The binder covers a mostly helical surface of the HPt (histidine-containing phosphotransfer) domain-containing protein from unclassified Lachnospiraceae, where acidic side chains mingle with hydrophobic and basic ones. It is an 81-residue minibinder that meets this surface with its second and third helices. All structures are computed, and effects on binding are judged by a model's score for the interface rather than measured.

Target sequence: MQIKDLAGHGFDLDEAMELCIGDEEIYKEVLETALEEGREKIPLLKNLMETEDYERYIIEAHGLKNAAKQIGAKNLSEIAKKSELEGKAGHIDFMKENHERLLGEYSKVVEVLQELF

Starting binder: MEDEELEELKKKLEKLKEKTDFPREKRWYKILIRIVDKLMEKAEKESPEEREKNLKKIEKLVDEFLDDVEMEREYERKKKQ

Co-folded model of the target and the binder:
């Protein structure tokens, strides 16, 4: 798999490449960093939900929204954004309901990135 | 001009990278520095308008990341009280 193939997996490469100043090697570093972070953040998010640390979960969702945007994973970014905003508004039930959707999308993104590397 | 602003931004990012103990923050500072280096390489070939546009983009990316860092630091301070 090559970076150009990500477009077939739901990534918006035009926006992501623009954020990297059109430099494919920089984008590759961003993608590799996102893969490493995803391997760490997925179990972290599971633990935060299990221990009911919703304040930290919101912080992690905020960071995920930004990281997903950086790599062009728009669906993941929007799902994380909803958890952040609803959580900040006190709608913890929404966060709980959205959690599995967020993990599912995040896991799919990580799987695609693993095939790239 | 824009080169001086990019060099100042690079120095700021290098200092932040050196100060942080968090591997996640170091990884992102390294990426941001790479973007700044790329912009300095391109600046000689770009119009003033292109240089200003790119400078604003990297400044926004840096500001967004620093906001992420501050949120984490505020959470950690509250937790230690």
């Amino acid at each position: 798999m090559q970076i150009k193939d990500l477009a077939g997996h739901g990534f918006d490469l035009d926006e992501a490449m623009e954020l990297c100043i059109g430099d494919e090697e920089i984008y590759k570093e961003v993608l590799e960093t996102a893969l490493e972070e995803g391997r760490e953040k997925i179990p972290l998010l599971k633990n935060l939900m299990e221990t009911e640390d919703y304040e930290r979960y919101i912080i992690e969702a905020h960071g995920l929204k930004n990281a997903a945007k950086q790599i062009g994973a728009k669906n993941l970014s929007e799902i994380a954004k909803k958890s952040e905003l609803e959580g900040k508004a006190g709608h913890i039930d929404f966060m709980k309901e959205n959690h599995e959707r967020l993990l599912g999308e995040y896991s799919k993104v990580v799987e695609v990135l693993q095939e790239l590397f | 001009m824009e080169d001086e602003e990019l060099e100042e931004l690079k120095k700021k990012l290098e200092k932040l990278k050196e100060k942080t103990d968090f591997p996640r923050e170091k990884r992102w500072y390294k990426i941001l520095i790479r973007i700044v280096d790329k912009l300095m390489e391109k600046a000689e070939k770009e119009s003033p308008e292109e240089r200003e546009k790119n400078l604003k983009k990297i400044e926004k990316l840096v500001d967004e990341f620093l906001d992420d860092v501050e949120m984490e630091r505020e959470y950690e301070r509250k937790k230690k009280q």

What happens when the binder's Lys42, in helix 2, becomes leucine?

Lys42Leu leaves predicted binding essentially unchanged. The lysine rests against the target's loop residue Ile21, whereas leucine only grazes it, and binder Lys38 now leans on Ile21. A hydrophobic neighbor seems of little use to a side chain that hardly reaches it. The starting design stays.

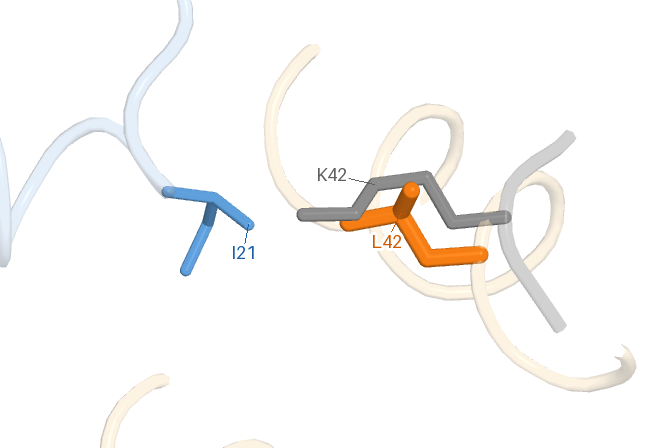
Lys42Leu beside target Ile21, with the old side chain gray, the new one orange and the target blue. These views use one predicted model apiece and draw its polar contacts as dashes; the discussion ignores those that don't recur across predictions.

How does tyrosine fare in place of the binder's Asp68, in helix 3?

Asp68Tyr is predicted to strengthen binding. Aspartate hydrogen-bonds to target His62 and Asn66. Tyrosine instead hydrogen-bonds to target Lys41 and Glu60 and lies against Ile59, Glu60, His62 and Gly63. Glycine leaves room on a helix surface, and a ring that covers it while offering a hydroxyl to polar neighbors plausibly explains the gain. This variant becomes the best design so far.

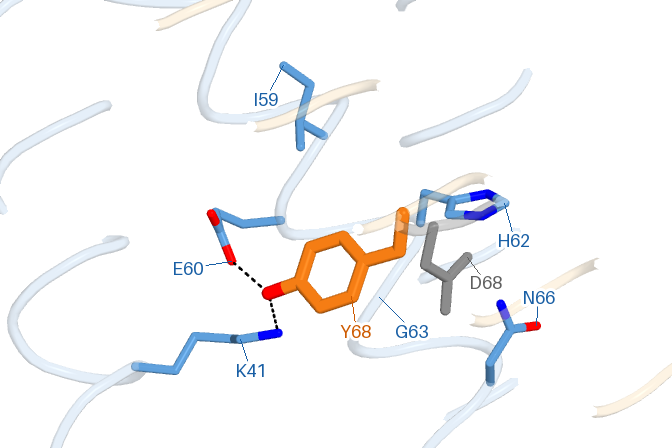
Asp68Tyr with target Lys41, Ile59, Glu60, His62, Gly63 and Asn66.

Does it matter whether the binder has arginine or lysine at position 34?

With Arg34Lys, predicted binding stays about level. Both residues reach from helix 2 to touch target Ile26 and form a salt bridge with Glu29, so either positive side chain appears to serve. Arginine is retained.

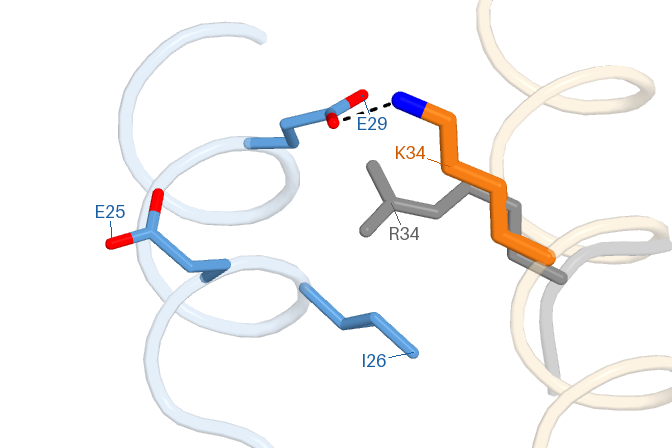
Arg34Lys with target Glu25, Ile26 and Glu29.

What about phenylalanine for the binder's Trp28, in helix 2?

Trp28Phe reduces predicted binding. Tryptophan spreads across target Val30, Thr33 and Glu37 and hydrogen-bonds to Glu37, while phenylalanine keeps only its packing against Glu37. The smaller ring covers less surface and has no NH to donate, which probably accounts for the loss. Tryptophan stays.

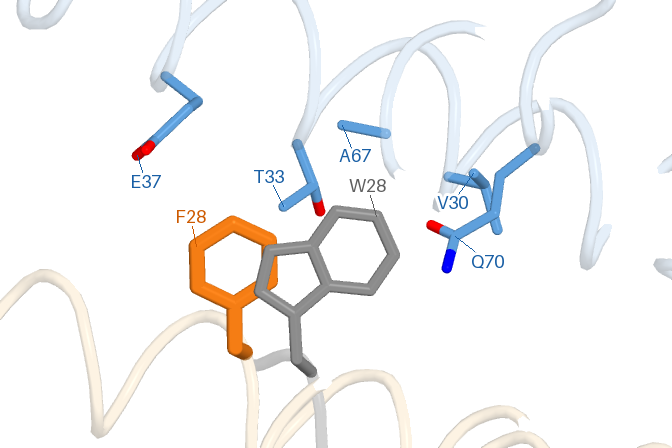
Trp28Phe with target Val30, Thr33, Glu37, Ala67 and Gln70.

What comes of shortening the binder's Glu64, in helix 3?

Glu64Asp makes little difference to predicted binding. Aspartate still sits against target Asn66 but lacks the backbone-mediated hydrogen bond to His62, suggesting that this bond is dispensable here. The replacement is not kept.

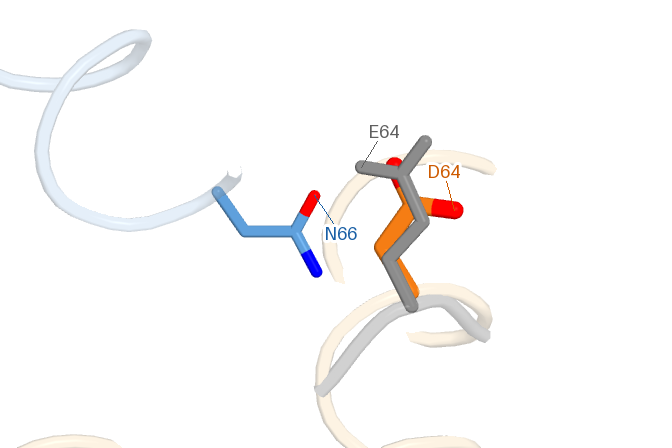
Glu64Asp beside target Asn66.

How does the binder respond to Lys57Asn and Glu64Lys together?

Predicted binding is about the same. In helix 3, position 57 trades a salt bridge with target Glu18 for contact with Leu19. Lys64 stays against target Asn66 without the hydrogen bond to His62, and binder Asn54 comes to touch target Ile21. Gains and losses may cancel, and neither replacement is carried forward.

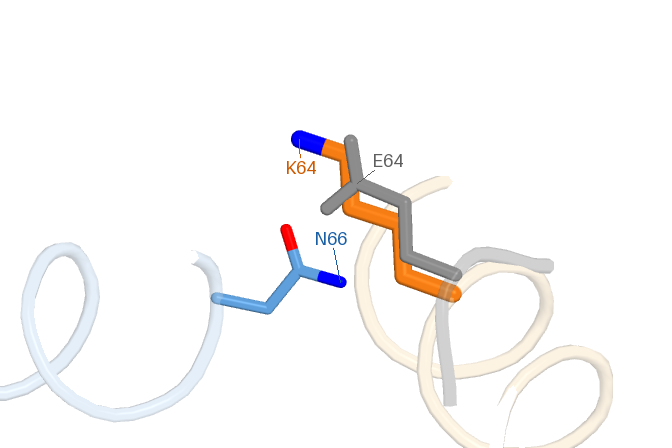
Glu64Lys beside target Asn66.

What is the effect of pairing Trp28His with Tyr75Ser in the binder?

The pair is predicted to weaken binding. Histidine merely brushes target Thr33 and Glu37, losing tryptophan's packing and hydrogen bond. In helix 3, Tyr75 hydrogen-bonds to target Asp53 and lies along Glu55, Arg56 and Ile59, whereas serine scarcely reaches the last two. Both sites lose coverage, so the cost cannot be assigned to either alone. The original residues remain.

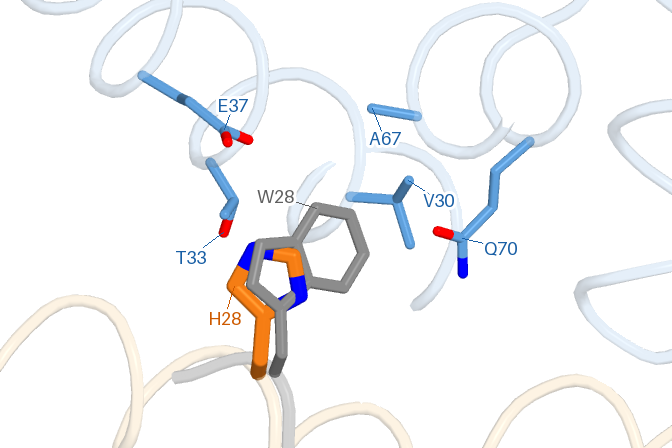
Trp28His with target Val30, Thr33, Glu37, Ala67 and Gln70.

And if the binder's Asp67, in helix 3, is lengthened to glutamate?

Asp67Glu has no appreciable effect on predicted binding. Both acids only skim target His62, and the extra carbon finds no new partner. Aspartate stays.

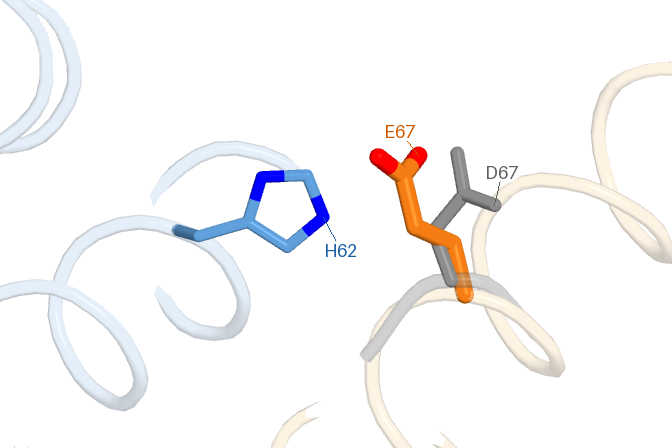
Asp67Glu beside target His62.

How does arginine compare with the binder's Lys38, in helix 2?

Lys38Arg is roughly equal by the score. Either side chain lies against target Ile21 and forms a salt bridge with Asp23. A long carbon stem with a positive tip seems to suit this loop in both forms, and lysine is retained.

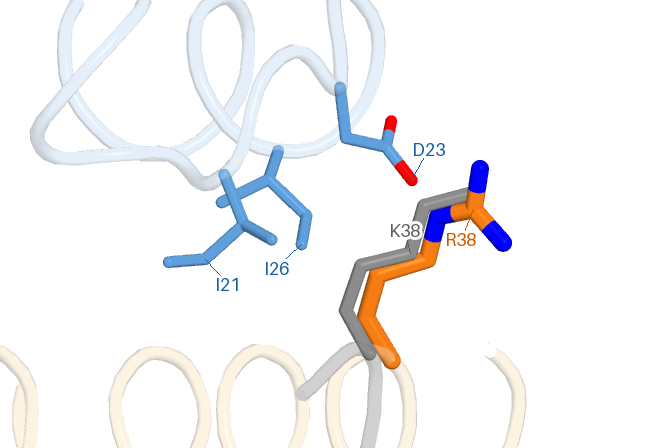
Lys38Arg with target Ile21, Asp23 and Ile26.

What follows from putting methionine at the binder's Glu72, in helix 3?

Glu72Met improves predicted binding. Glutamate forms a salt bridge with target Arg56 but also sits near the like-charged Glu60. Methionine nestles against Arg56 and Ile59, so relief of repulsion and added hydrophobic contact probably outweigh the lost bridge. The gain comes even though binder Tyr68 loses its hydrogen bond to target Lys41. This is now the best design so far.

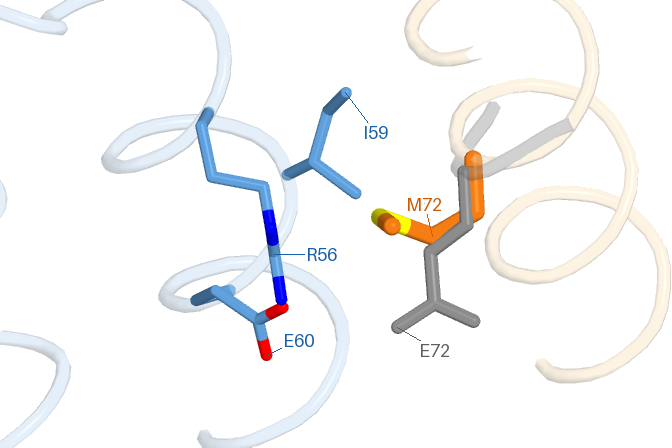
Glu72Met with target Arg56, Ile59 and Glu60.

How does Glu64Asp behave with Met72 in the binder?

Predicted binding again holds steady. In this setting Glu64 has a salt bridge to target Lys65. Aspartate gives that up but keeps the contacts with His62 and Asn66, so the bridge appears to add little. Glutamate stays.

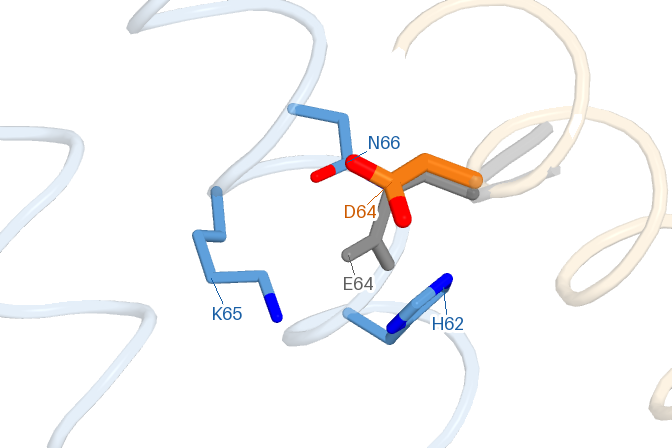
Glu64Asp with target His62, Lys65 and Asn66.

What happens when two binder charges are reversed, with Arg34Glu and Glu64Arg?

This variant is inferior by the score. Glu34 faces target Glu29 with a like charge where there was a salt bridge. Arg64 loses the bonds to target His62 and Lys65 and only grazes Leu19, Asn66 and Lys69. Each reversal puts a charge near others of its own sign, a likely cost, though their shares cannot be separated. Both are dropped.

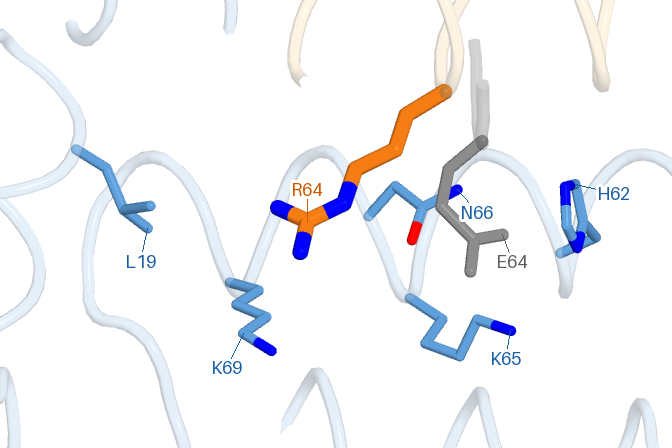
Glu64Arg with target Leu19, His62, Lys65, Asn66 and Lys69.

Does removing the charge of the binder's Asp67 change anything?

Asp67Ser leaves predicted binding much as it was. Serine, like both acids, makes only glancing contact with target His62, so this position seems peripheral. The replacement is not adopted.

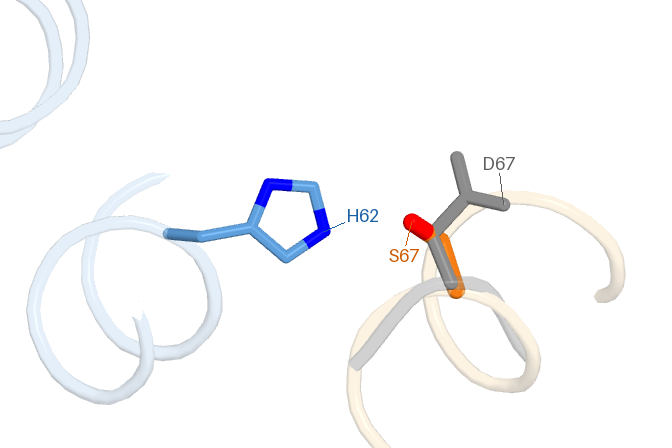
Asp67Ser beside target His62.

How do Arg24His and Lys42Phe fare together in the binder's helix 2?

They produce no clear shift in predicted binding. Arg24 rests on target Glu37 and Lys42 on Ile21, and both incoming rings touch those partners only lightly. Binder Tyr68 regains its hydrogen bond to target Lys41, which may offset the looser contact. Neither replacement is kept.

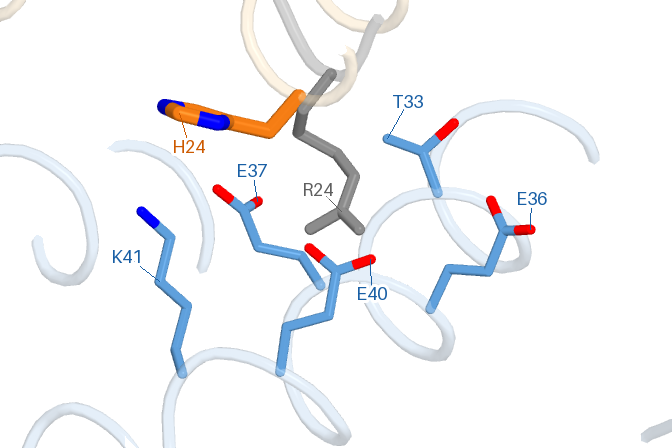
Arg24His with target Thr33, Glu36, Glu37, Glu40 and Lys41.

What does leucine do in place of Asp3, in the binder's first helix?

Predicted binding is effectively unchanged by Asp3Leu. Neither residue has lasting contact with the target, so the new hydrophobic side chain has nothing there to cover. Aspartate remains.

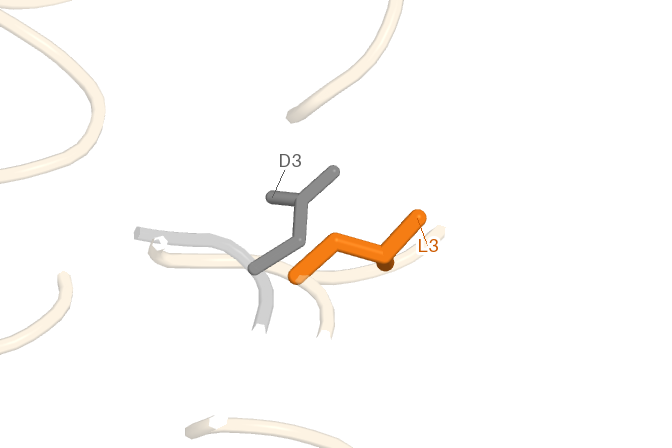
Asp3Leu, with no target residue near enough to be drawn.

What results from combining Arg24Gly and Lys57Pro in the binder?

The combination is predicted to strengthen binding. Glycine gives up the contact with target Glu37, and proline loses the salt bridge to Glu18 and just brushes Leu19. Meanwhile, binder Ile58 takes over from Leu61 against target Leu19, and binder Tyr68 hydrogen-bonds to target Lys41 again.

The contacts at the replaced positions do not explain the gain. Glycine and proline both alter backbone preferences and might reseat the helices, but neither can be credited alone. Both are carried into the best design so far.

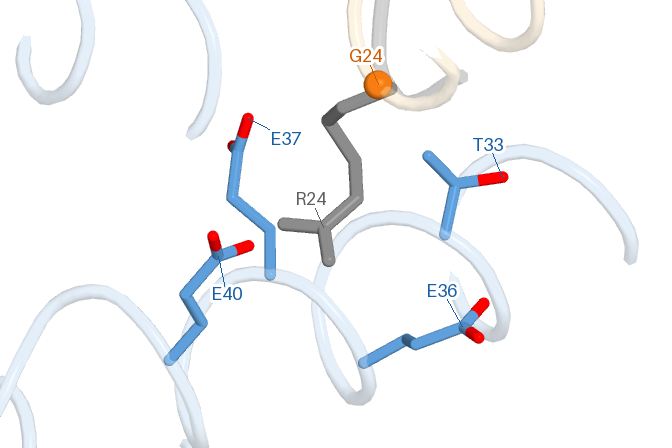
Arg24Gly with target Thr33, Glu36, Glu37 and Glu40.

What about lysine for the binder's Pro23, in helix 2?

Pro23Lys is on a par by the score. Neither residue stays in touch with the target, so the added positive charge finds no steady acidic partner. Proline is retained.

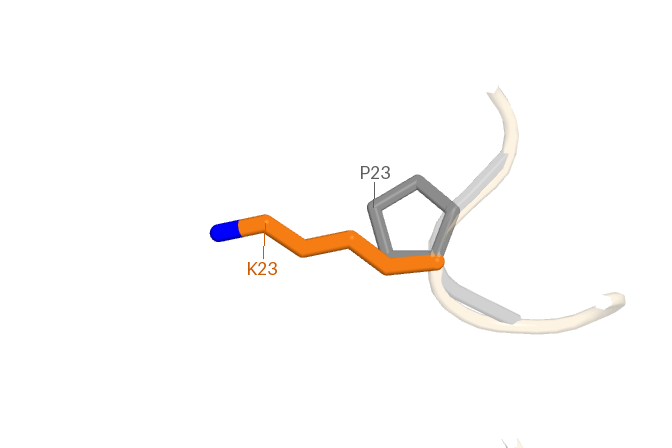
Pro23Lys, with no target residue near enough to be drawn.

How does the binder do with Glu64Arg and Lys78His, both in helix 3?

Predicted binding is reduced. Arg64 hydrogen-bonds to target Asn66 but forfeits the links to His62 and Lys65. His78 makes a hydrogen bond to target Glu55 where lysine made a salt bridge. Weaker charge pairing may be responsible. Arg64 has now appeared in two inferior pairs, but never alone, and lysine there was tolerated in another pair, so its role is uncertain. Neither replacement is kept.

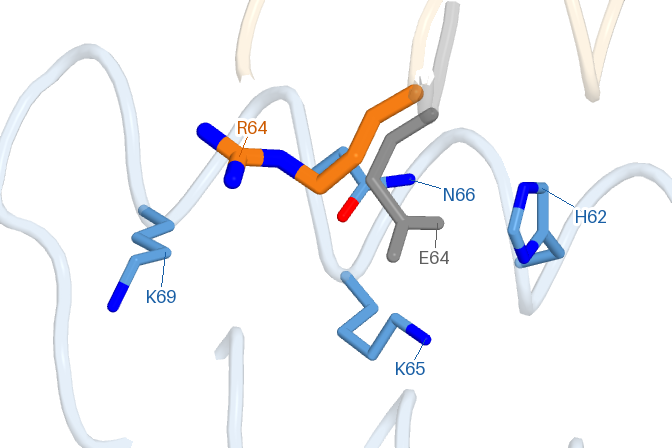
Glu64Arg with target His62, Lys65, Asn66 and Lys69.

How does Arg34Lys compare in the binder as it now stands?

Once more, predicted binding barely moves. Lysine reproduces arginine's packing against target Ile26 and Glu29 and its salt bridge to Glu29, consistent with charge mattering more than the shape of the tip. Arginine stays.

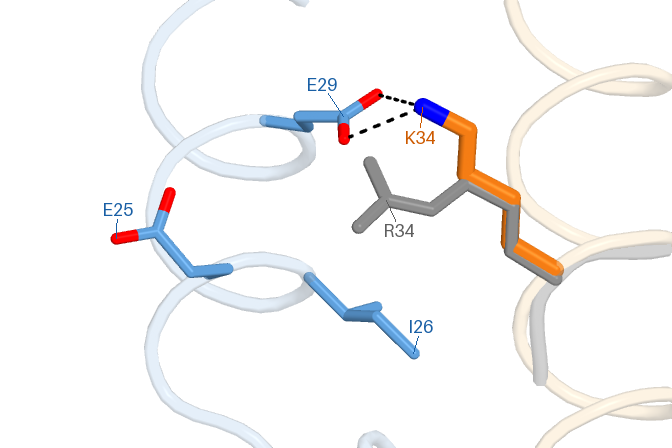
Arg34Lys with target Glu25, Ile26 and Glu29.

The best design overall carries Arg24Gly, Lys57Pro, Asp68Tyr and Glu72Met. It is far superior to the starting design by the score, and its interface is predicted with confidence.

Final binder: MEDEELEELKKKLEKLKEKTDFPGEKRWYKILIRIVDKLMEKAEKESPEEREKNLKPIEKLVDEFLDYVEMMREYERKKKQ

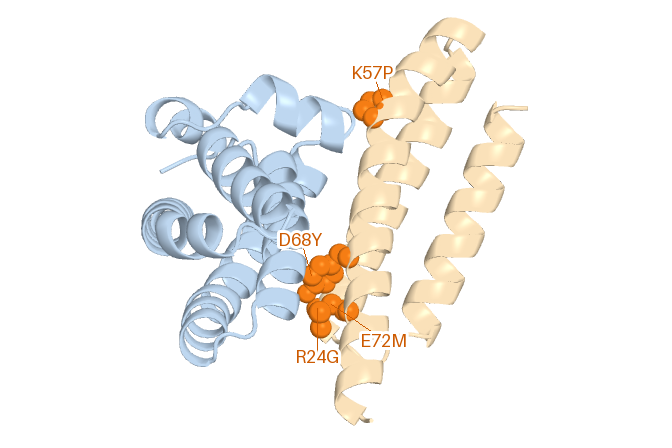
The final complex, with the target pale blue, the binder pale orange and the side chains that differ from the start as orange spheres.

For this target, the predictions favor large side chains covering two patches. On binder helix 2, tryptophan at 28 spans target Val30, Thr33 and Glu37 and donates a hydrogen bond. On helix 3, tyrosine at 68 and uncharged methionine at 72 gather around target Ile59, along with Met71 and Tyr75, whose individual contributions are not isolated. Glycine at 24 and proline at 57 are favored as a pair.

Around these patches, the modelled interface matches positive binder residues to target acids: position 34 to Glu29 and 38 to Asp23, where lysine and arginine both serve, and 78 to Glu55. Either acid suits binder position 64, while the replacements tried at 3, 23, 42 and 67 offer no predicted gain. The predictions argue against smaller rings at 28 and acids close to target Glu60 and, less firmly because the evidence comes from pairs, against an acid at 34, arginine at 64, or trimming Tyr75 or Lys78.